The target is an SGNH hydrolase-type esterase domain-containing protein from Clupeocephala.

Target sequence: MTAVGKPISSEPKNVWICGHSLVYWAESRAKSPEVGMQLGMDPSKVTVWWKGIQGMTWSQLLPQLHQLKVTWPNPDILVIHLGGNDLSTESPTNLLASVKKDMTSIRSIFPHCLLVWSNILPRRVWRHSPDSHEVDLVRTTVNRRIHNIVSELGGTSVNHDNIRCGTNTGLYRANGIHLSPKGIDVFNLNLQDFLEKWELENSKNSPDV

Starting minibinder: MSEEEAELLREALERYRREGASEETARLARRAYRELLDDDASVKAAIEELQDLIDDGASPEEFEELVERILRSR

Co-folded model of the target and the binder:
């Protein structure tokens, strides 16, 4: 069954998008036709699988992936958007140690998968912390450290620098925590842009296997 | 708020005490919101706040305080 030379492109690549409430609402928003549930990708090339769980924390990720592995085709790309619910309640040291351990496990479970860290978004308000500036500094540090962890495992990151939580952007709901519909559209477009660049790069660099 | 809706909220609270935010607790809260038949805007706003607490992985204490407030206001 293994072909020598240019592979015949008969099966779409599988992209898993997993994470907390933002992923849940991003999937729900994608049902509107602006970008679509396939993030604008050609369904003959890419199939997108969404698993958002409202309130999900880091510790729930690995059990969830084991469960999905039973029923979903193996991912070629695994996008993880998670950690925002951990930042104000978990020490950064403990969170990063758990991420390093669990990302290593995920690499073992999916040895041929591209691991993609979707950066934790800023928030104007952090529910359990009176000092939102301090939590934001933690957030940027955690994103940088997780990028390094994922990169050492052969993965990459998606940044969301175009999603800013200022009151004049229209990207956040009034609560300063959750994205507005417009903000969710930007989040989905960032994922689409990543997938388009990856697909283009994958086509250009296709192996002779 | 109907007794059926109040029972949905109590069920959500019982489950939230055991497992916190989960697919099932979120589903119960969404169902309670969709099944409200009257125009009581304060109750609808409170149930929307409950969704926000689930989205943020709020503590069982925070979730319980809001549910109890909603139930007392009926």
């Amino acid at each position: 069954m293994t072909a020598v030379g240019k592979p015949i492109s008969s099966e779409p690549k599988n992209v898993w998008i997993c994470g907390h409430s933002l992923v849940y609402w991003a999937e729900s928003r994608a049902k509107s036709p602006e970008v679509g549930m396939q993030l604008g990708m050609d369904p003959s090339k890419v199939t997108v699988w969404w698993k958002g769980i409202q309130g999900m924390t880091w510790s729930q990720l690995l059990p969830q992936l084991h469960q999905l592995k039973v029923t979903w085709p193996n991912p070629d790309i695994l996008v993880i958007h998670l950690g925002g619910n951990d930042l104000s309640t978990e020490s950064p040291t403990n969170l990063l140690a758990s991420v390093k351990k669990d990302m290593t496990s995920i690499r073992s479970i999916f040895p041929h998968c591209l691991l993609v860290w979707s950066n934790i978004l800023p928030r104007r308000v952090w529910r359990h912390s009176p000092d939102s500036h301090e939590v934001d500094l933690v957030r940027t540090t955690v994103n940088r450290r997780i990028h390094n962890i994922v990169s050492e495992l052969g993965g990459t990151s998606v940044n969301h620098d175009n999603i800013r939580c200022g009151t004049n952007t229209g990207l956040y709901r009034a609560n300063g925590i959750h994205l507005s519909p417009k903000g969710i559209d930007v989040f989905n477009l960032n994922l689409q842009d990543f997938l388009e660049k990856w697909e283009l790069e994958n086509s250009k660099n296709s192996p002779d296997v | 708020m109907s007794e059926e809706e109040a029972e949905l909220l109590r069920e959500a609270l019982e489950r939230y005490r055991r497992e916190g935010a989960s697919e099932e607790t979120a589903r119960l809260a969404r169902r309670a919101y969709r099944e409200l038949l009257d125009d009581d805007a304060s109750v609808k706003a409170a149930i929307e706040e409950l969704q926000d607490l689930i989205d943020d992985g709020a503590s069982p204490e925070e979730f319980e305080e809001l549910v109890e407030r909603i139930l007392r206001s009926r």

Every structure and outcome here is a computational prediction, and none was measured in a laboratory.

## Mutant 1: Glu23Ile/Asp55Asn

In the binder's second helix, Glu23 formed a salt bridge with target Lys51 and lay against Ile53. Asp55, in the third helix, hydrogen-bonded to target Ser21, Trp25, Gln54, Gly55 and Asn85. Predicted affinity was lower, and the mutant had no reliable pose. Both substitutions removed a negative charge from a polar contact, so either could have been responsible.

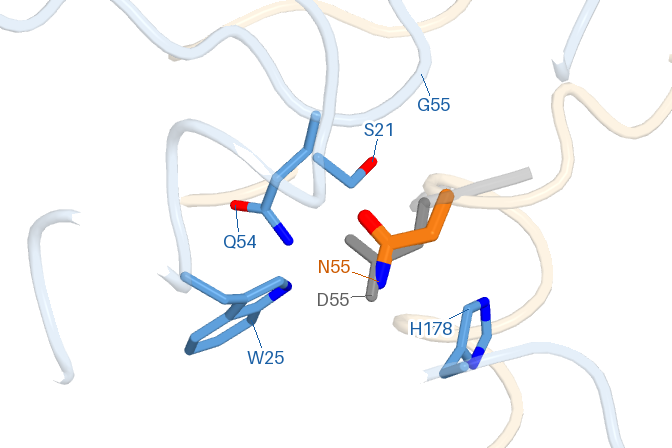
Asp55Asn overlaid on the earlier pose near target Ser21, Trp25 and His178, with the old side chain gray, the new one orange and target residues blue. Throughout, dashed lines are the polar contacts of just the one model drawn; only those that persist from model to model count as bonds in the text.

## Mutant 2: Glu23Leu/Ile54Leu

Leucine replaced both Glu23, the partner of target Lys51, and third-helix Ile54, which rested on target Gln54. The modelled interaction got weaker, leaving the binder's placement uncertain. Leucine cannot form a salt bridge, though the altered branching at position 54 may also have mattered.

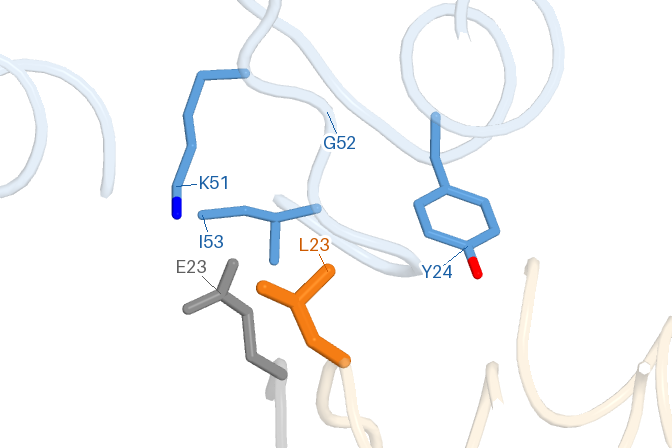
Glu23Leu with target Lys51, Gly52 and Ile53.

## Mutant 3: Glu48His/Asp56Glu

In the third helix, Glu48 had no steady target contact, while Asp56 paired with target Arg127 and hydrogen-bonded to His178. Predicted affinity was essentially unchanged, and the starting sequence remained the working design. His48 found no steady partner either. Glu56 lay against target Arg127, Ile177 and His178, perhaps making up in packing for its lost polar bonds.

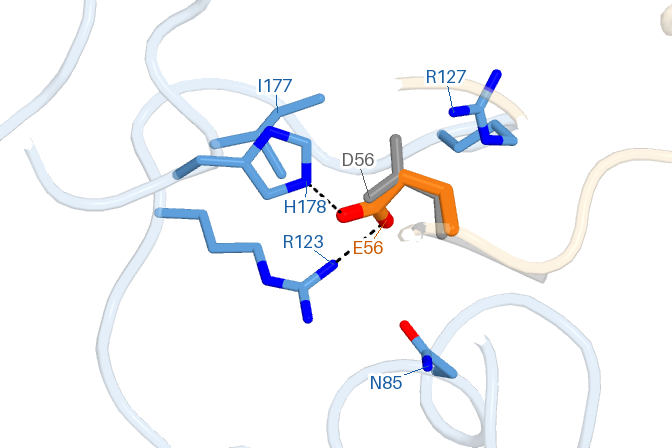
Asp56Glu with target Arg127, Ile177 and His178.

## Mutant 4: Glu48His/Gly57Arg

The same substitution at Glu48 was paired with one at Gly57, a loop residue that only grazed target Gly55. The modelled interaction got stronger, and this became the working design.

Arg57 hydrogen-bonded to the backbone of target Gly55, packed against Gly55, Thr57 and Asn85, and bonded through its own backbone to His128. Binder Asp56 also gained a backbone bond to His128, while Asp55 lost one to Asn85. His48 just brushed target Arg173. Arginine's reach into the target's loops is a plausible explanation, but neither substitution was tested alone.

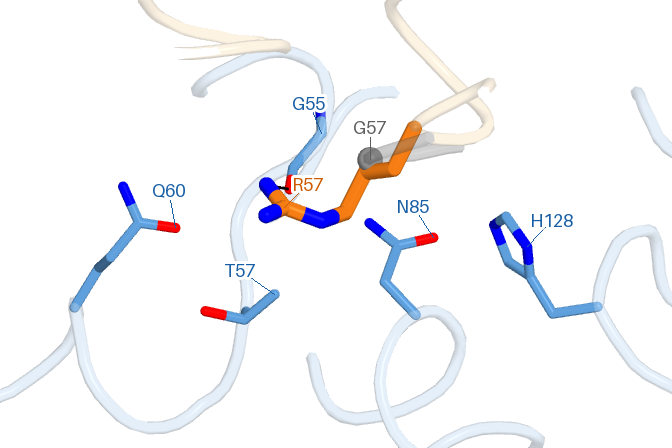
Gly57Arg with target Gly55, Thr57, Asn85 and His128.

## Mutant 5: Ala26Phe/Arg30Glu

On the second helix, Ala26 sat against target Gln54, and Arg30 hydrogen-bonded to Tyr24 and Gln54. Predicted affinity was much lower, and no dependable pose emerged. A phenyl ring may have crowded the alanine's space, while glutamate could not donate hydrogen bonds as arginine does.

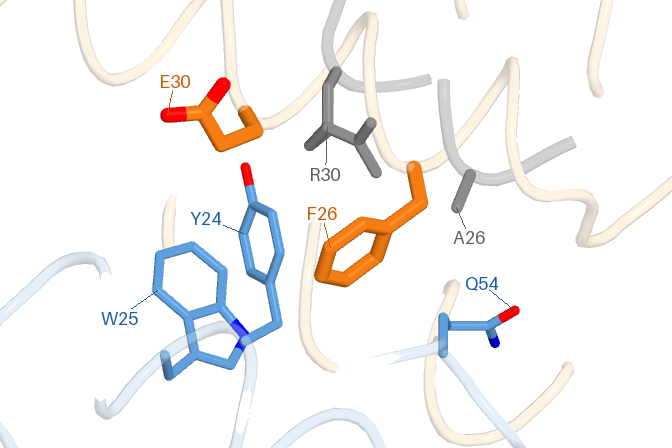
Ala26Phe and Arg30Glu with target Tyr24, Trp25 and Gln54.

## Mutant 6: Glu23Gln/Asp52Thr

Glu23 and third-helix Asp52 formed salt bridges with target Lys51 and Arg173, respectively. With both neutralized, the modelled interaction got far weaker and the pose was unresolved. Polar side chains apparently could not stand in for the charge at one or both sites.

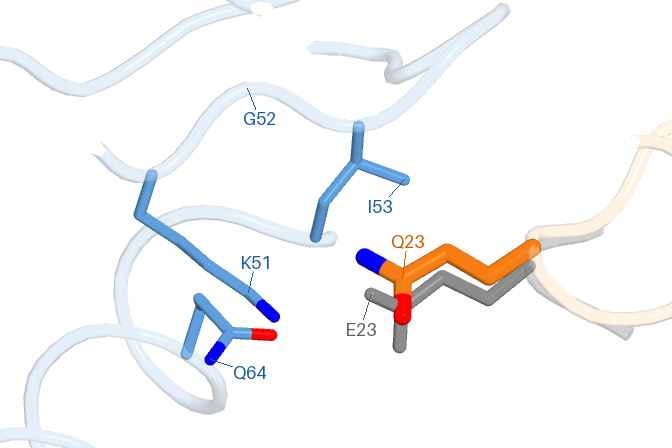
Glu23Gln overlaid on the earlier pose near target Lys51, Ile53 and Gln64.

## Mutant 7: Arg30Gln/Gln51Met

Arg30 bonded to target Tyr24 and Gln54, while third-helix Gln51 touched Trp25 and also bonded to Gln54. Predicted affinity was much higher, and both substitutions entered the working design.

Gln30 packed against target Tyr24 and hydrogen-bonded to Gln54 and the Gly52 backbone. Met51 lay across target Tyr24, Trp25 and Gln54, where its flexible, nonpolar side chain probably suited the aromatic rings. Binder Tyr33 and His48 now touched Trp25 too, and Glu23 gained a bond to target Gln64, although Asp55 lost its bonds to Trp25 and Gln54. The gain could not be divided between the two substitutions.

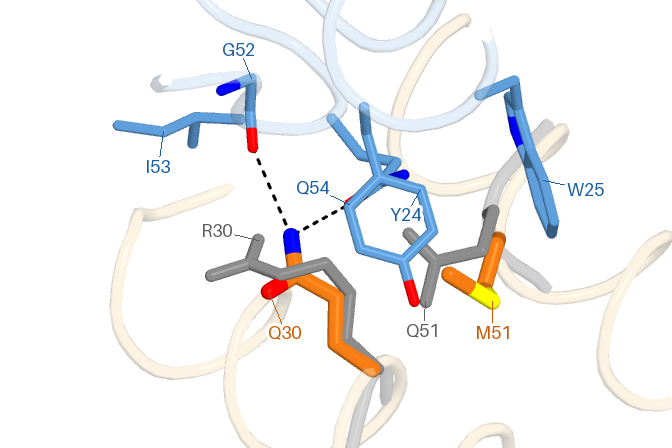
Arg30Gln and Gln51Met with target Tyr24, Trp25, Gly52 and Gln54, the old binder overlaid on the new pose.

## Mutant 8: Asp52Leu/Asp55Glu

Asp52 engaged target Arg173, Asn175 and His178, and Asp55 bonded to Ser21, Gly55, Asn85 and His178. The modelled interaction became much weaker, with no trustworthy pose. Leucine gave up a salt bridge, and glutamate may have been too long for the close network around position 55.

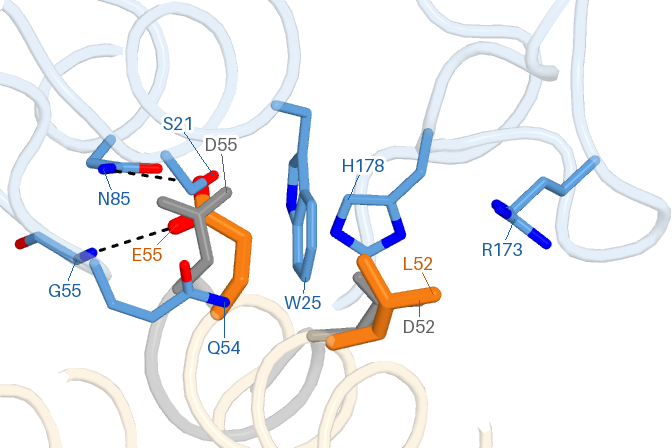
Asp52Leu and Asp55Glu with target Ser21, Asn85, Arg173 and His178.

## Mutant 9: Gln30Glu

Gln30 bonded to target Gln54 and the Gly52 backbone. Exchanging its amide for a carboxylate left predicted affinity far lower. Glu30 still touched target Tyr24 but made neither hydrogen bond. Since the two side chains have nearly the same shape, this site probably needed a hydrogen-bond donor or disfavored negative charge.

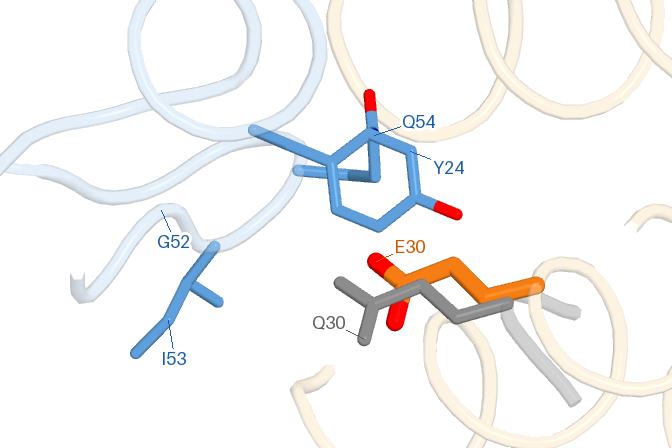
Gln30Glu with target Tyr24, Gly52 and Gln54.

## Mutant 10: Tyr33Asp/Arg57Glu

Second-helix Tyr33 rested on target Trp25, and Arg57 contacted Thr57 and the Gly55 backbone. The two acidic replacements made the modelled interaction far weaker. Asp33 bonded to target Tyr24 instead, and Glu57 only skimmed His128. Binder Arg34 gained contacts with target Tyr24 and Glu27, but Asp55 lost packing and a bond with Ser21, suggesting that the binder had shifted.

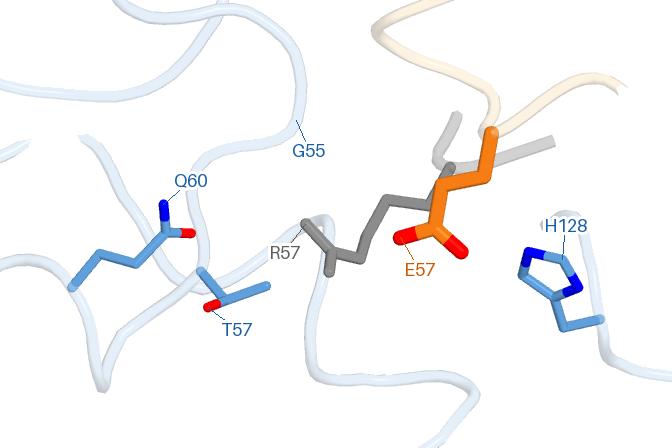
Arg57Glu with target Gly55, Thr57 and His128.

## Mutant 11: Tyr33Leu

Here Tyr33, which lay against target Trp25, was changed alone. Much lower predicted affinity followed. Leu33 still touched Trp25, so the contacts did not explain the drop. A broad aromatic ring may simply fit better there.

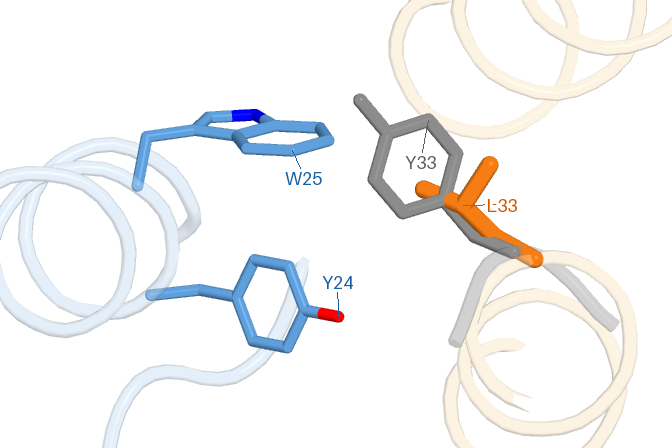
Tyr33Leu with target Tyr24 and Trp25.

## Mutant 12: Ala26Leu/Asp56Glu

Ala26 touched target Gln54, while Asp56 paired with Arg127 and touched Ile177. The modelled interaction weakened sharply, and the binder could not be placed with confidence. Glu56 had been tolerated in mutant 3, which made extra bulk at position 26 the likelier cause.

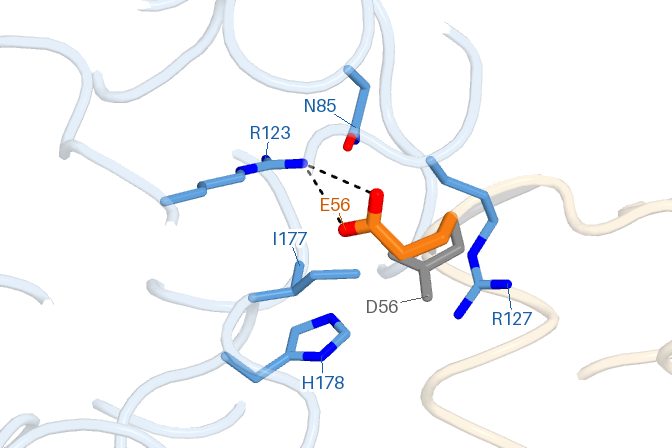
Asp56Glu with target Arg127, Ile177 and His178.

## Mutant 13: Gln30Glu/Met51Gln

Gln30 bonded to target Gly52 and Gln54, and Met51 covered Tyr24, Trp25 and Gln54. Predicted affinity was far lower, with no settled pose. Gln30Glu had been very costly alone, so this mutant revealed little about methionine's own contribution.

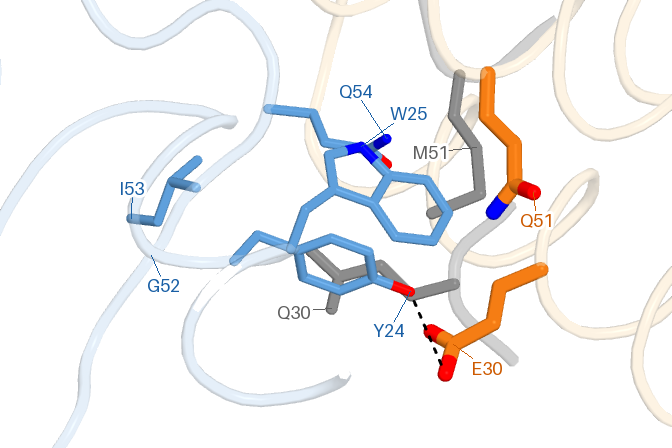
Gln30Glu and Met51Gln with target Tyr24, Trp25, Gly52 and Gln54.

## Mutant 14: Gln30Arg/Ile54Ala

Gln30, the partner of target Gly52 and Gln54, reverted to arginine, and Ile54, which also met target Gln54, was shortened. The modelled interaction got much weaker and the pose became unreliable. Arginine had been compatible with earlier poses, so lost packing at position 54 was a possible cause, as was a poor fit of arginine alongside Met51.

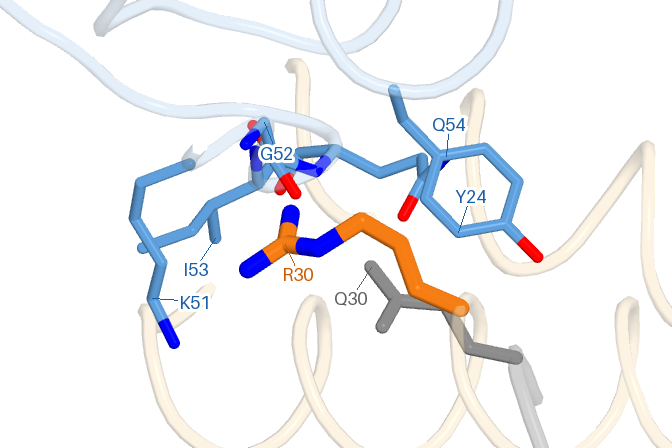
Gln30Arg overlaid on the earlier pose near target Tyr24, Gly52 and Gln54.

## Mutant 15: Glu23Leu/Asp52His

Glu23 engaged target Lys51, Ile53 and Gln64, while Asp52 engaged Arg173, Asn175 and His178. Predicted affinity fell steeply, and no convincing pose remained. As in mutant 6, both acids facing these positive target residues were gone, which likely explained the loss.

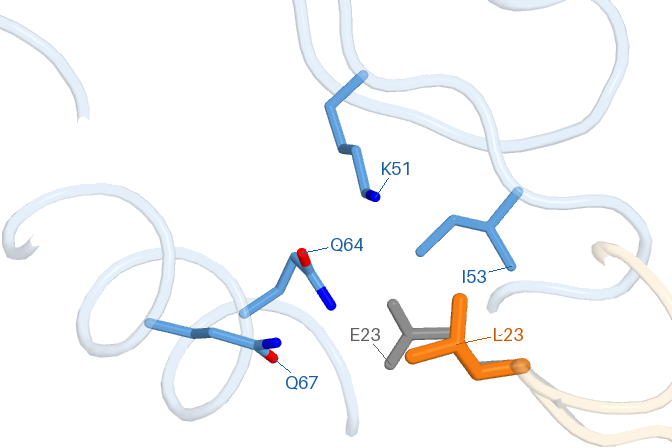
Glu23Leu overlaid on the earlier pose near target Lys51, Ile53 and Gln64.

## Mutant 16: Ala26Phe/Tyr33Leu

Ala26 lay against target Gln54, and Tyr33 against Trp25. The result was a far weaker modelled interaction without a clear pose. Tyr33Leu was already damaging alone, but it had kept a pose, hinting that Phe26 added crowding.

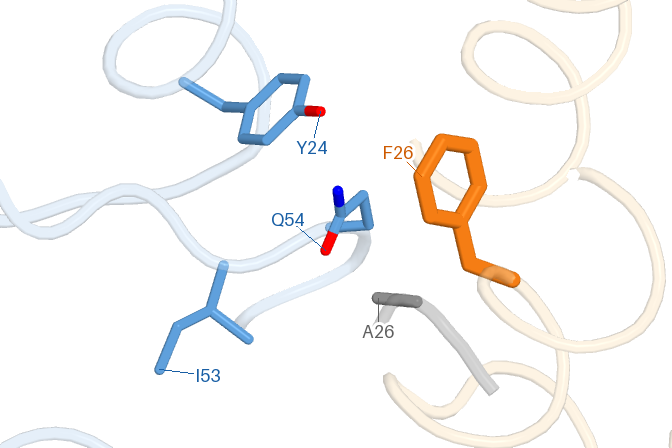
Ala26Phe with target Tyr24, Ile53 and Gln54.

## Mutant 17: Glu23Ser/His48Ile

Glu23 contacted target Lys51, Ile53 and Gln64, and His48 touched Trp25 and Arg173. This mutant had lower predicted affinity. Ser23 retained only the Ile53 contact and Ile48 only the Trp25 contact, while binder Asp55 lost a bond to target Asn85. Serine was probably too short, as well as uncharged, to replace glutamate, though position 48 may have shared in the decline.

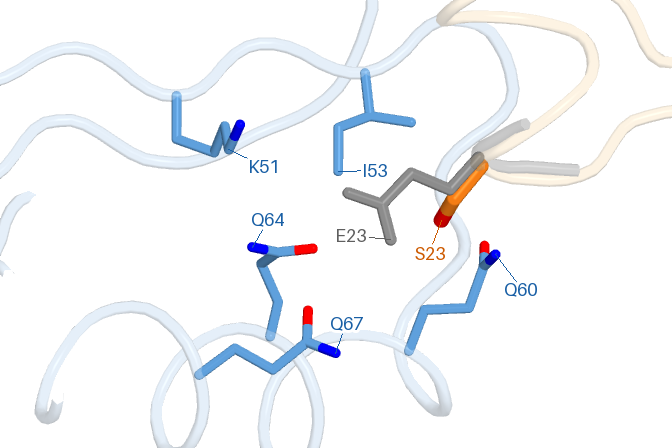
Glu23Ser with target Lys51, Ile53 and Gln64.

## Mutant 18: Asp56Glu

Asp56 formed a salt bridge with target Arg127 and packed against it and Ile177. Lengthening it by one methylene made the modelled interaction stronger, and the substitution joined the working design. Glu56 kept those contacts, reached target His178 and bonded through its backbone to His128. Unlike in mutant 3, the salt bridge survived, suggesting that the benefit of extra reach depended on the surrounding residues.

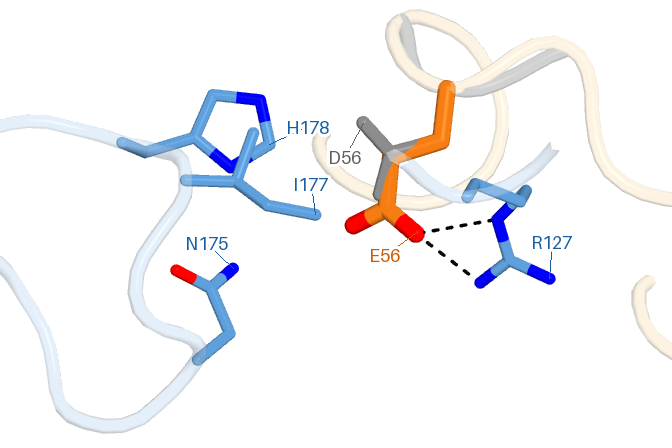
Asp56Glu with target Arg127, Ile177 and His178.

## What the predictions favored

Mutant 18 was the best design overall, carrying Arg30Gln/Glu48His/Gln51Met/Asp56Glu/Gly57Arg. Its interface was confidently modelled, and its predicted affinity was far higher than that of the starting design.

Final sequence: MSEEEAELLREALERYRREGASEETARLAQRAYRELLDDDASVKAAIHELMDLIDERASPEEFEELVERILRSR

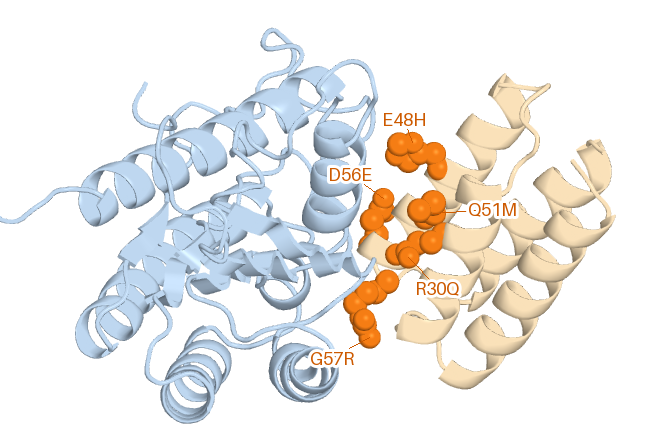
The final complex, with the target pale blue, the binder pale orange and side chains that differ from the start as orange spheres.

The predictions favored acids opposite the target's positive residues: binder Glu23 at Lys51, Asp52 at Arg173, and Glu56 at Arg127, which also paired with binder Glu62. Around target Tyr24 and Trp25, they favored the packing of Tyr33, Met51 and His48, with a neutral amide at position 30 bonding to target Gly52 and Gln54. The best design also kept a short aspartate at 55 between target Ser21 and His178, arginine at 57 reaching the Gly55 backbone, and Ala26 and Ile54 against target Gln54.

The clearest things to avoid were glutamate at 30 and leucine at 33, each very costly alone in the predictions. Bulk at 26, loss of charge at 23 or 52, replacement of Ile54 or Asp55, and an acid at 57 were also disfavored, though that evidence came only from paired substitutions.